Mutations in an antibody Fv modelled against a DUF503 domain-containing protein

Target, a DUF503 domain-containing protein from an Acidobacteriota bacterium: MRSRVVTFSFRTDVSGERQDQILNEIAGWKQIEGASHLNRDAKLGLLQRLCYAYVSHDADTDDVVRRLNEFPEIETASEPPRRHL

Starting Fv: VH: DVQLQESGPSLVKPSQTLSLTCSVTGDSITNEGWSWIRKFPGNRLEYMGYVEDEEDIFYNPSLKSRISITRDTSKNQYYLDLNSVTTEDTATYYCANDDLDYWGQGTLVTVSA VL: DIVLTQSPATLSVTPGNSVSLSCRASQSVFAYFHWYQQKSHESPRLLIKYIKFRASGIPSRFRGRGRGTRFRLSINSVETEDFGMYFCQQSDILPYTFGGGTKLEIK

In silico complex, binder last:
Amino acid sequence: MRSRVVTFSFRTDVSGERQDQILNEIAGWKQIEGASHLNRDAKLGLLQRLCYAYVSHDADTDDVVRRLNEFPEIETASEPPRRHL
Amino acid sequence: DVQLQESGPSLVKPSQTLSLTCSVTGDSITNEGWSWIRKFPGNRLEYMGYVEDEEDIFYNPSLKSRISITRDTSKNQYYLDLNSVTTEDTATYYCANDDLDYWGQGTLVTVSA
Amino acid sequence: DIVLTQSPATLSVTPGNSVSLSCRASQSVFAYFHWYQQKSHESPRLLIKYIKFRASGIPSRFRGRGRGTRFRLSINSVETEDFGMYFCQQSDILPYTFGGGTKLEIK
Repeated sequence: MRSRVVTFSFRTDVSGERQDQILNEIAGWKQIEGASHLNRDAKLGLLQRLCYAYVSHDADTDDVVRRLNEFPEIETASEPPRRHL
Repeated sequence: DVQLQESGPSLVKPSQTLSLTCSVTGDSITNEGWSWIRKFPGNRLEYMGYVEDEEDIFYNPSLKSRISITRDTSKNQYYLDLNSVTTEDTATYYCANDDLDYWGQGTLVTVSA
Repeated sequence: DIVLTQSPATLSVTPGNSVSLSCRASQSVFAYFHWYQQKSHESPRLLIKYIKFRASGIPSRFRGRGRGTRFRLSINSVETEDFGMYFCQQSDILPYTFGGGTKLEIK
């Protein structure tokens, strides 16, 4: 089961400005095509801090998850499973 | 650069098995999963399924037991078999990688008596 | 299956003007939402992956955005090579599904 997306969330005490700085840093990694909040305007705080990163074709997704979890500002990062009906 | 090319018959009779080959060049097919997609007259696209390896295969339930997707790593090819075709299986068939980032040129298959 | 509903079915535009295409999903698809272009006699071409990220070689006049179940593709200053079919696609839940398409044609 394989995904080219990694999901992660920022901790509640991380400012929006700091979140943007980290997203810009992550977007510069060789393994990452882009990174963004899922819905910055979400009313529910958990969804507002939820982010995703688009992993490059040849990159190791497990390594990306490991590097993301090294950020103290990131509460958790994981590769979501492929879903079926 | 990875390239995909569909091949097979352009005309198949009803009740027969439609069999297509996707030849992959520029990388090993063991490095990712591979999909089949078809486009009906009238611009409707249907995802048919994928093969990643012999234990990770998906078939669209709309095709039920009619579909089989297999691969041959020694030839760097993967295959579509669609059994018991009808005229409603007339479509352009595409191979693509699992993420649908890059596609073959497509091959039109007509099912007609 | 997740149904993707594209609108409008046809969009006529004079080159140089800007357009926006809509796609609505029957349920949330998280970030697993993509846009493809298909010109006559060609295979589909990936334009936008995961809501907003342009594929390699796609001009910056193409922009994707989305919120909830609603997604849009914008094309600023349409050029003559932009005419053709545009499809949205979701990859959250198998089977993957496509929208019915929007035909972009010259006015």

The site spans a strand surface around Val5, Tyr52 and Tyr54, the N-terminal Arg4, and the tail from Arg82 to Leu85. Binder residues carry H: or L: for the heavy or light chain, numbered sequentially along each; target residues have no prefix. All structures and outcomes are computed, and none has experimental confirmation. Each mutant is compared with the parent sequence, the best design up to that point.

The first mutant has tryptophan in place of H:Phe58, alanine in place of L:Phe30, proline in place of L:Ala31 and tyrosine in place of L:Leu94. The original residues touch, respectively, His84, a patch around Leu38, Tyr52 and the tail. If these mutations are introduced, binding is predicted to improve greatly, and this becomes the parent sequence. L:Pro31 reaches Leu38 as well as Tyr52, L:Ala30 gives up most contacts, and the new aromatics keep their predecessors' partners. Arg82 gains salt bridges to H:Glu52 and H:Asp56. No single mutation can be credited.

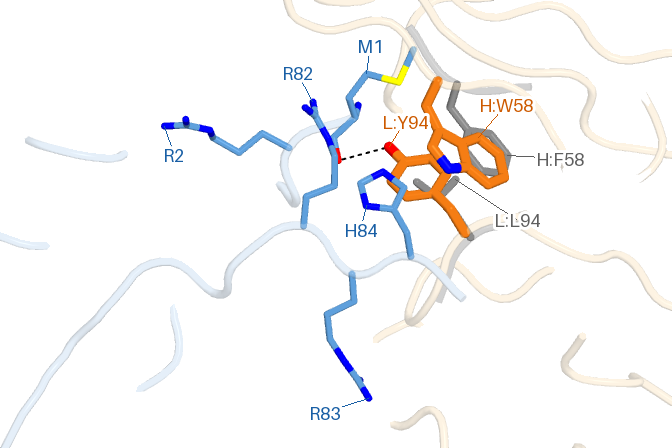
Tyrosine at L:94 and tryptophan at H:58 near Arg82, Arg83 and His84, with old side chains gray, new ones orange and target residues blue. Dashes in these pictures mark polar contacts in a single prediction; the text follows the consensus of the predictions, so the two can differ.

Phenylalanine is next tried in place of L:Tyr50, which lies against Arg4, Val5, Tyr52 and Tyr54 and hydrogen-bonds to Ser3 and the Arg4 backbone. With this mutation, predicted binding comes out far weaker than for the parent sequence. The ring still meets Val5 and Tyr54, but the bonds to Ser3 and Arg4 disappear, suggesting that the hydroxyl helps position the target's N-terminus.

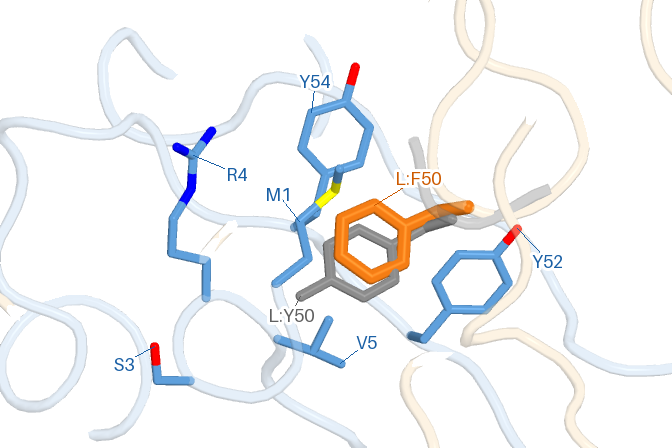
Phenylalanine in place of L:Tyr50, with Ser3, Arg4, Val5 and Tyr54.

Another mutant puts aspartate in place of H:Tyr50, which rests on Arg82 and hydrogen-bonds to it and His84. The binder bearing it is expected to stick less well than the parent sequence. Aspartate touches only Met1, and salt bridges from CDR-H3 to Arg4 and Arg82 are lost. Its charge could suit arginine, but it is probably too short to replace the ring.

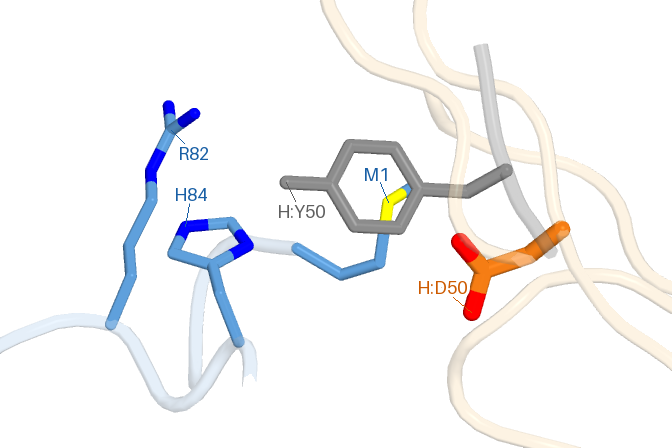
Aspartate in place of H:Tyr50, with Met1, Arg82 and His84.

Tryptophan then goes in place of L:Phe53, a CDR-L2 residue covering Gly34, Ala35, Tyr52 and Tyr54. When it is introduced, the modelled complex is tighter, and the mutation is carried forward. The indole extends to Ser36 and hydrogen-bonds to Tyr52. A broader ring with a donor nitrogen plausibly suits this surface of small and aromatic residues.

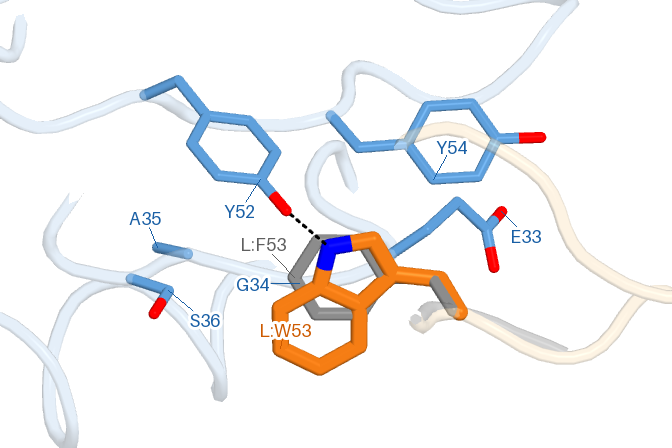
Tryptophan in place of L:Phe53, with Gly34, Ala35, Ser36, Tyr52 and Tyr54.

One combination has isoleucine in place of L:Ala30 and methionine in place of L:Pro31, both near Leu38, phenylalanine in place of L:Trp53 on the strands, and arginine in place of L:Tyr94 on the tail. If these are introduced, binding is predicted to weaken sharply. L:Met31 misses Leu38, L:Phe53 lacks the hydrogen bond to Tyr52, and L:Arg94 loses the backbone bonds to Arg83 and Leu85. Repulsion from the basic tail may contribute.

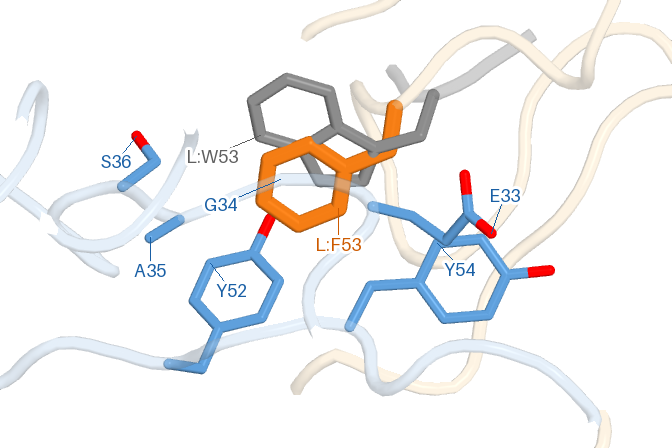
Phenylalanine in place of L:Trp53, with Gly34, Ser36, Tyr52 and Tyr54.

Valine is tested alone in place of L:Pro31, which contacts Leu38 and Tyr52. With valine, computed binding comes out weaker than for the parent sequence. The same partners remain, so contacts do not explain the result; proline may help by restraining CDR-L1.

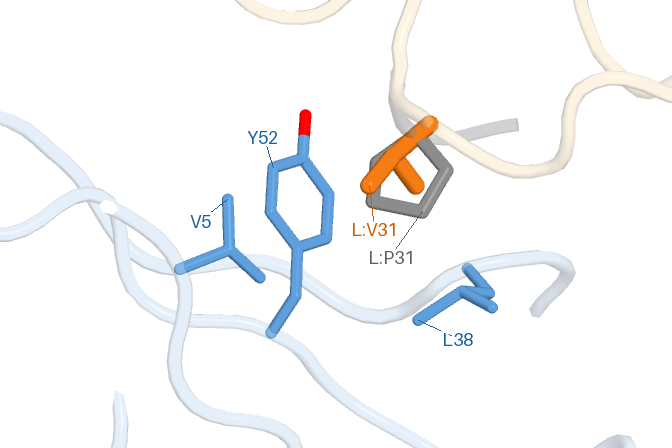
Valine in place of L:Pro31, with Val5, Leu38 and Tyr52.

In CDR-H2, serine goes in place of H:Glu52, a salt-bridge partner of Arg82. The binder bearing serine is predicted to stick better than the parent sequence and replaces it. Arg82 loses its bridges to this position and H:Asp56, while H:Ser52 and H:Asp53 now lie against Met1. The smaller side chain may make room for the target's N-terminus.

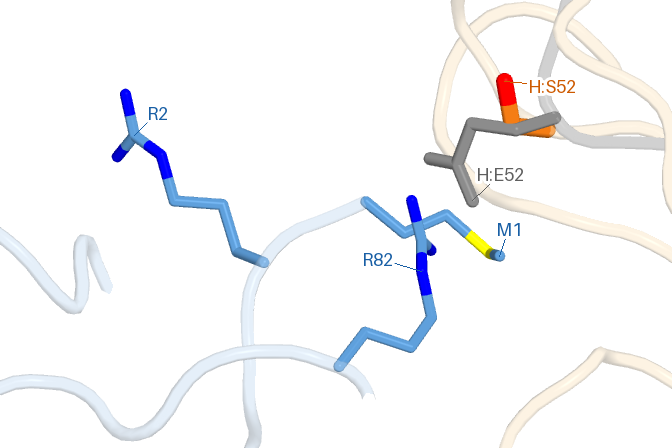
Serine in place of H:Glu52, with Met1, Arg2 and Arg82.

The next mutant has threonine in place of H:Glu32, valine in place of L:Tyr50, lysine in place of L:Asp92 and alanine in place of L:Tyr94. The outgoing residues engage His57, the strands, Arg83 and the tail, respectively. When these mutations are introduced, the predicted complex is much weaker. No reliable binding arrangement emerges, though removing aromatic rings and reversing the charge beside Arg83 are plausible causes.

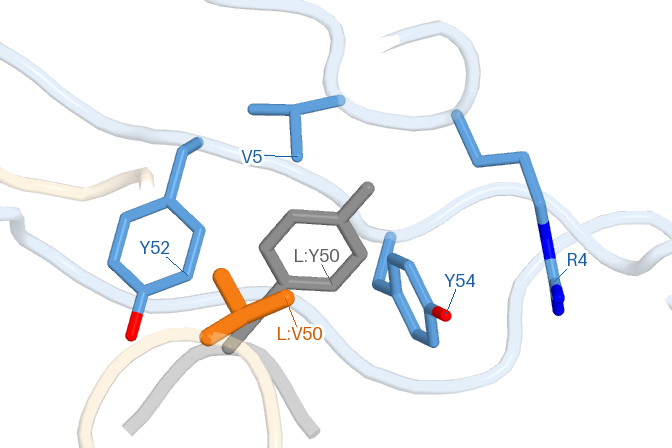
Valine in place of L:Tyr50, with Arg4, Val5, Tyr52 and Tyr54.

Another set places isoleucine at H:Asp99, which pairs with Arg4, glutamine at H:Tyr102 near His57, leucine at L:Ala30 near Leu38, and tryptophan at framework L:Lys49, which lies on Tyr54. If these are introduced, binding is expected to fall steeply. L:Leu30 gains packing on Leu38, but L:Trp49 only grazes Tyr54, and Arg4 loses its bridges to H:99 and H:Asp101. Leaving that arginine unpaired is probably costly.

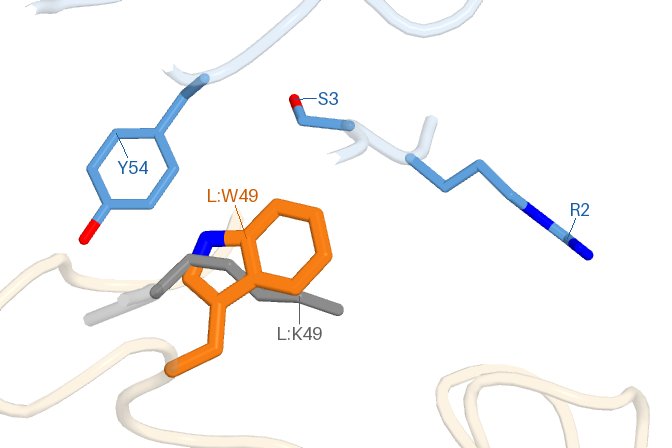
Tryptophan in place of L:Lys49, with Arg2, Ser3 and Tyr54.

Alanine in place of H:Gly33, which skims Met1, is combined with proline in place of the Arg4 partner H:Asp101, glutamate in place of L:Ala30 near Leu38, and leucine in place of L:Ile93 on the tail. With these, modelled binding comes out far below that of the parent sequence. Leucine keeps the tail contacts, but proline makes no lasting contact and H:Asp99 also loses its bridge, again implicating Arg4.

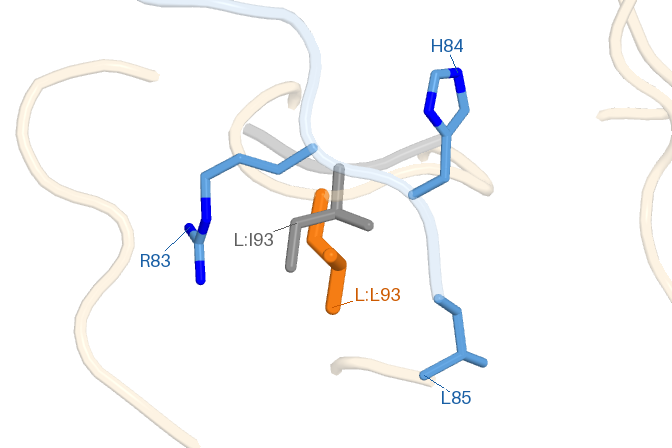
Leucine in place of L:Ile93, with Arg83, His84 and Leu85.

Isoleucine is tried in place of H:Tyr50, now touching Met1, Arg82 and His84. The binder bearing it is predicted to stick far less well than the parent sequence. Only Met1 remains a partner, and H:Trp58 leaves His84. As with aspartate, the side chain seems unable to reach the tail as tyrosine does.

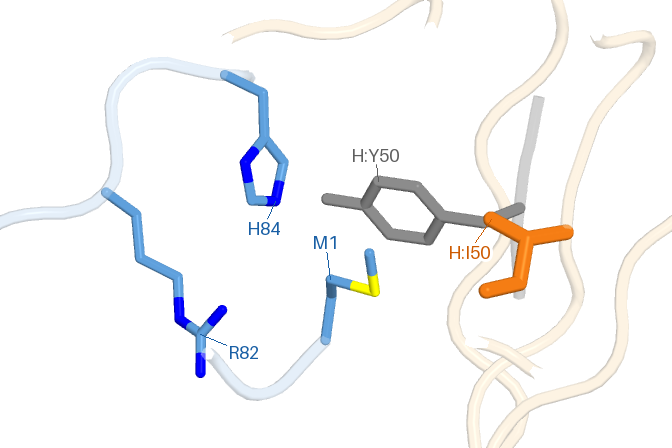
Isoleucine in place of H:Tyr50, with Met1, Arg82 and His84.

A further mutant has alanine in place of H:Gly33 and histidine in place of H:Asp98, both by Met1, arginine in place of H:Tyr102 near His57, and glycine in place of L:Ala30 near Leu38. When these are introduced, the computed complex is much weaker. None of the new heavy-chain residues holds a steady contact, and H:Asp53 leaves Met1. A less acidic CDR-H3 may suit this basic site poorly.

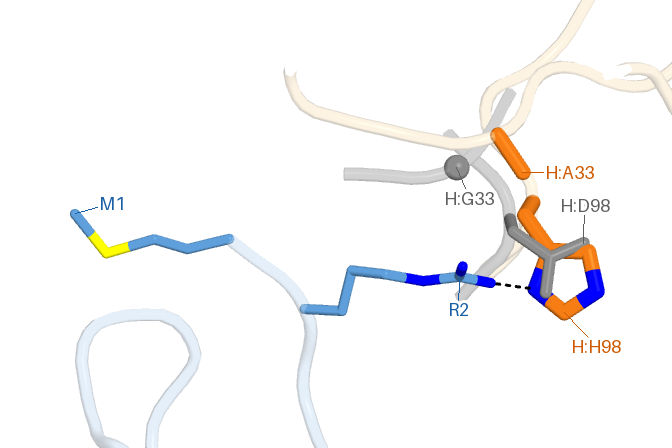
Histidine at H:98 and alanine at H:33, with Met1 and Arg2.

Glutamine is tested alone in place of H:Asp98, which lies against Met1. If it is introduced, binding is predicted to weaken. Glutamine only brushes Met1, and neighbouring H:Asp99 disengages from Arg4, so aspartate may help organize the loop.

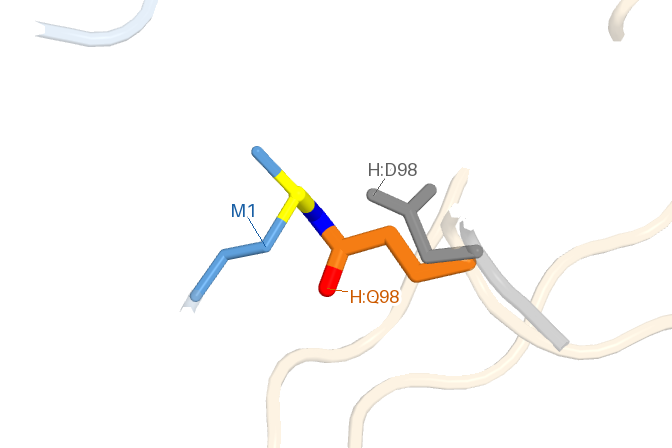
Glutamine in place of H:Asp98, with Met1.

Glutamine also goes in place of L:Pro31, on Leu38 and Tyr52. With this mutation, predicted binding comes out far weaker than for the parent sequence. The Leu38 contact is lost and the binder shifts on the target, consistent with a need for proline's compact, rigid ring.

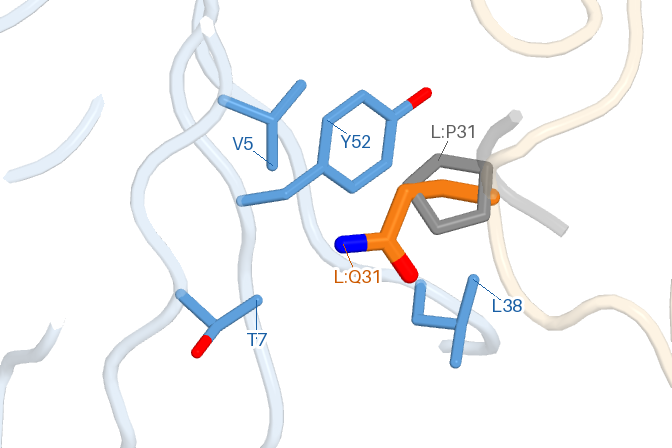
Glutamine in place of L:Pro31, with Thr7, Leu38 and Tyr52.

Glycine in place of H:Ser52 and threonine in place of H:Asp53, both on Met1, accompany phenylalanine in place of H:Tyr102 near His57 and threonine in place of L:Lys52, which hydrogen-bonds to Ser36. The binder bearing these is expected to stick far less well than the parent sequence. Its placement is too uncertain for contacts to explain why.

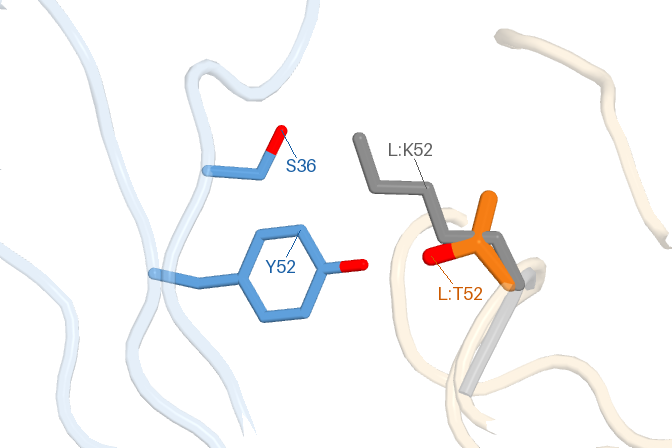
Threonine in place of L:Lys52, overlaid on the parent pose with Ser36 and Tyr52.

Tyrosine in place of H:Glu32, the His57 partner, is combined with asparagine in place of H:Trp58 on His84, glutamate in place of L:Tyr50 on the strands, and lysine in place of L:Ile93 on the tail. When these are introduced, the predicted complex is much weaker and has no dependable pose. Exchanging packing side chains for polar ones is a possible cause.

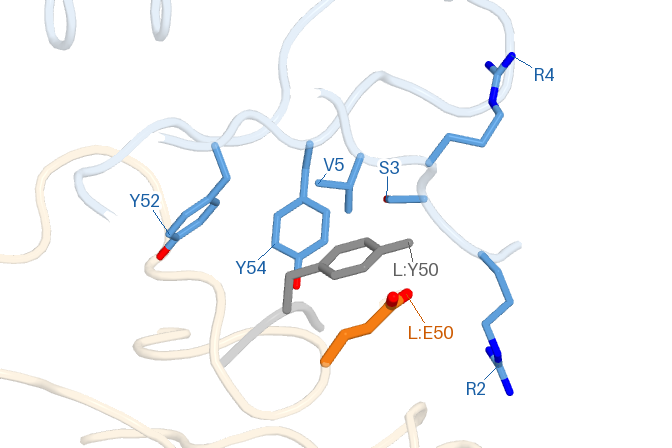
Glutamate in place of L:Tyr50, with Arg4, Val5, Tyr52 and Tyr54.

The best design overall carries H:Ser52, H:Trp58, L:Ala30, L:Pro31, L:Trp53 and L:Tyr94. Its interface is confidently modelled, and its predicted binding far exceeds that of the starting Fv.

Final Fv: VH: DVQLQESGPSLVKPSQTLSLTCSVTGDSITNEGWSWIRKFPGNRLEYMGYVSDEEDIWYNPSLKSRISITRDTSKNQYYLDLNSVTTEDTATYYCANDDLDYWGQGTLVTVSA VL: DIVLTQSPATLSVTPGNSVSLSCRASQSVAPYFHWYQQKSHESPRLLIKYIKWRASGIPSRFRGRGRGTRFRLSINSVETEDFGMYFCQQSDIYPYTFGGGTKLEIK

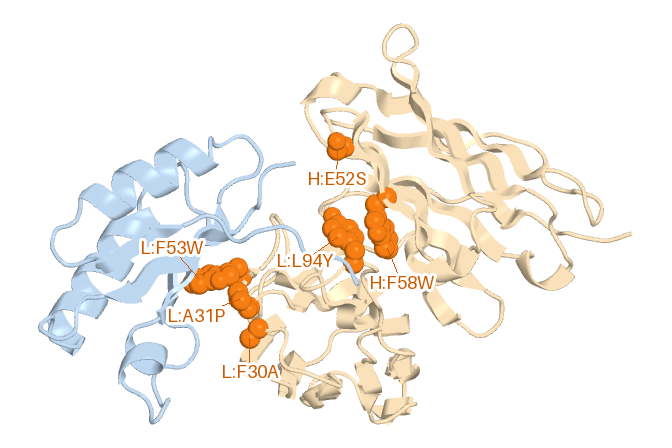
The final complex, with the target pale blue, the binder pale orange and side chains that differ from the start as orange spheres.

On the strands, the predictions favor tyrosine at L:50, tryptophan at L:53 and proline at L:31. At the N-terminus, they favor a small serine at H:52 and aspartate at H:98 beside Met1, with H:Asp99 and H:Asp101 facing Arg4. The tail is held by tyrosine at H:50, supported by H:Trp58, L:Asp92, L:Ile93 and L:Tyr94, although these supporting residues and the Arg4 partners are changed only in combinations. The predictions argue against replacing either chain's Tyr50 or L:Pro31, or removing acidic residues from CDR-H3. Not every salt bridge needs keeping, however: giving up the one from H:Glu52 to Arg82 improves modelled binding.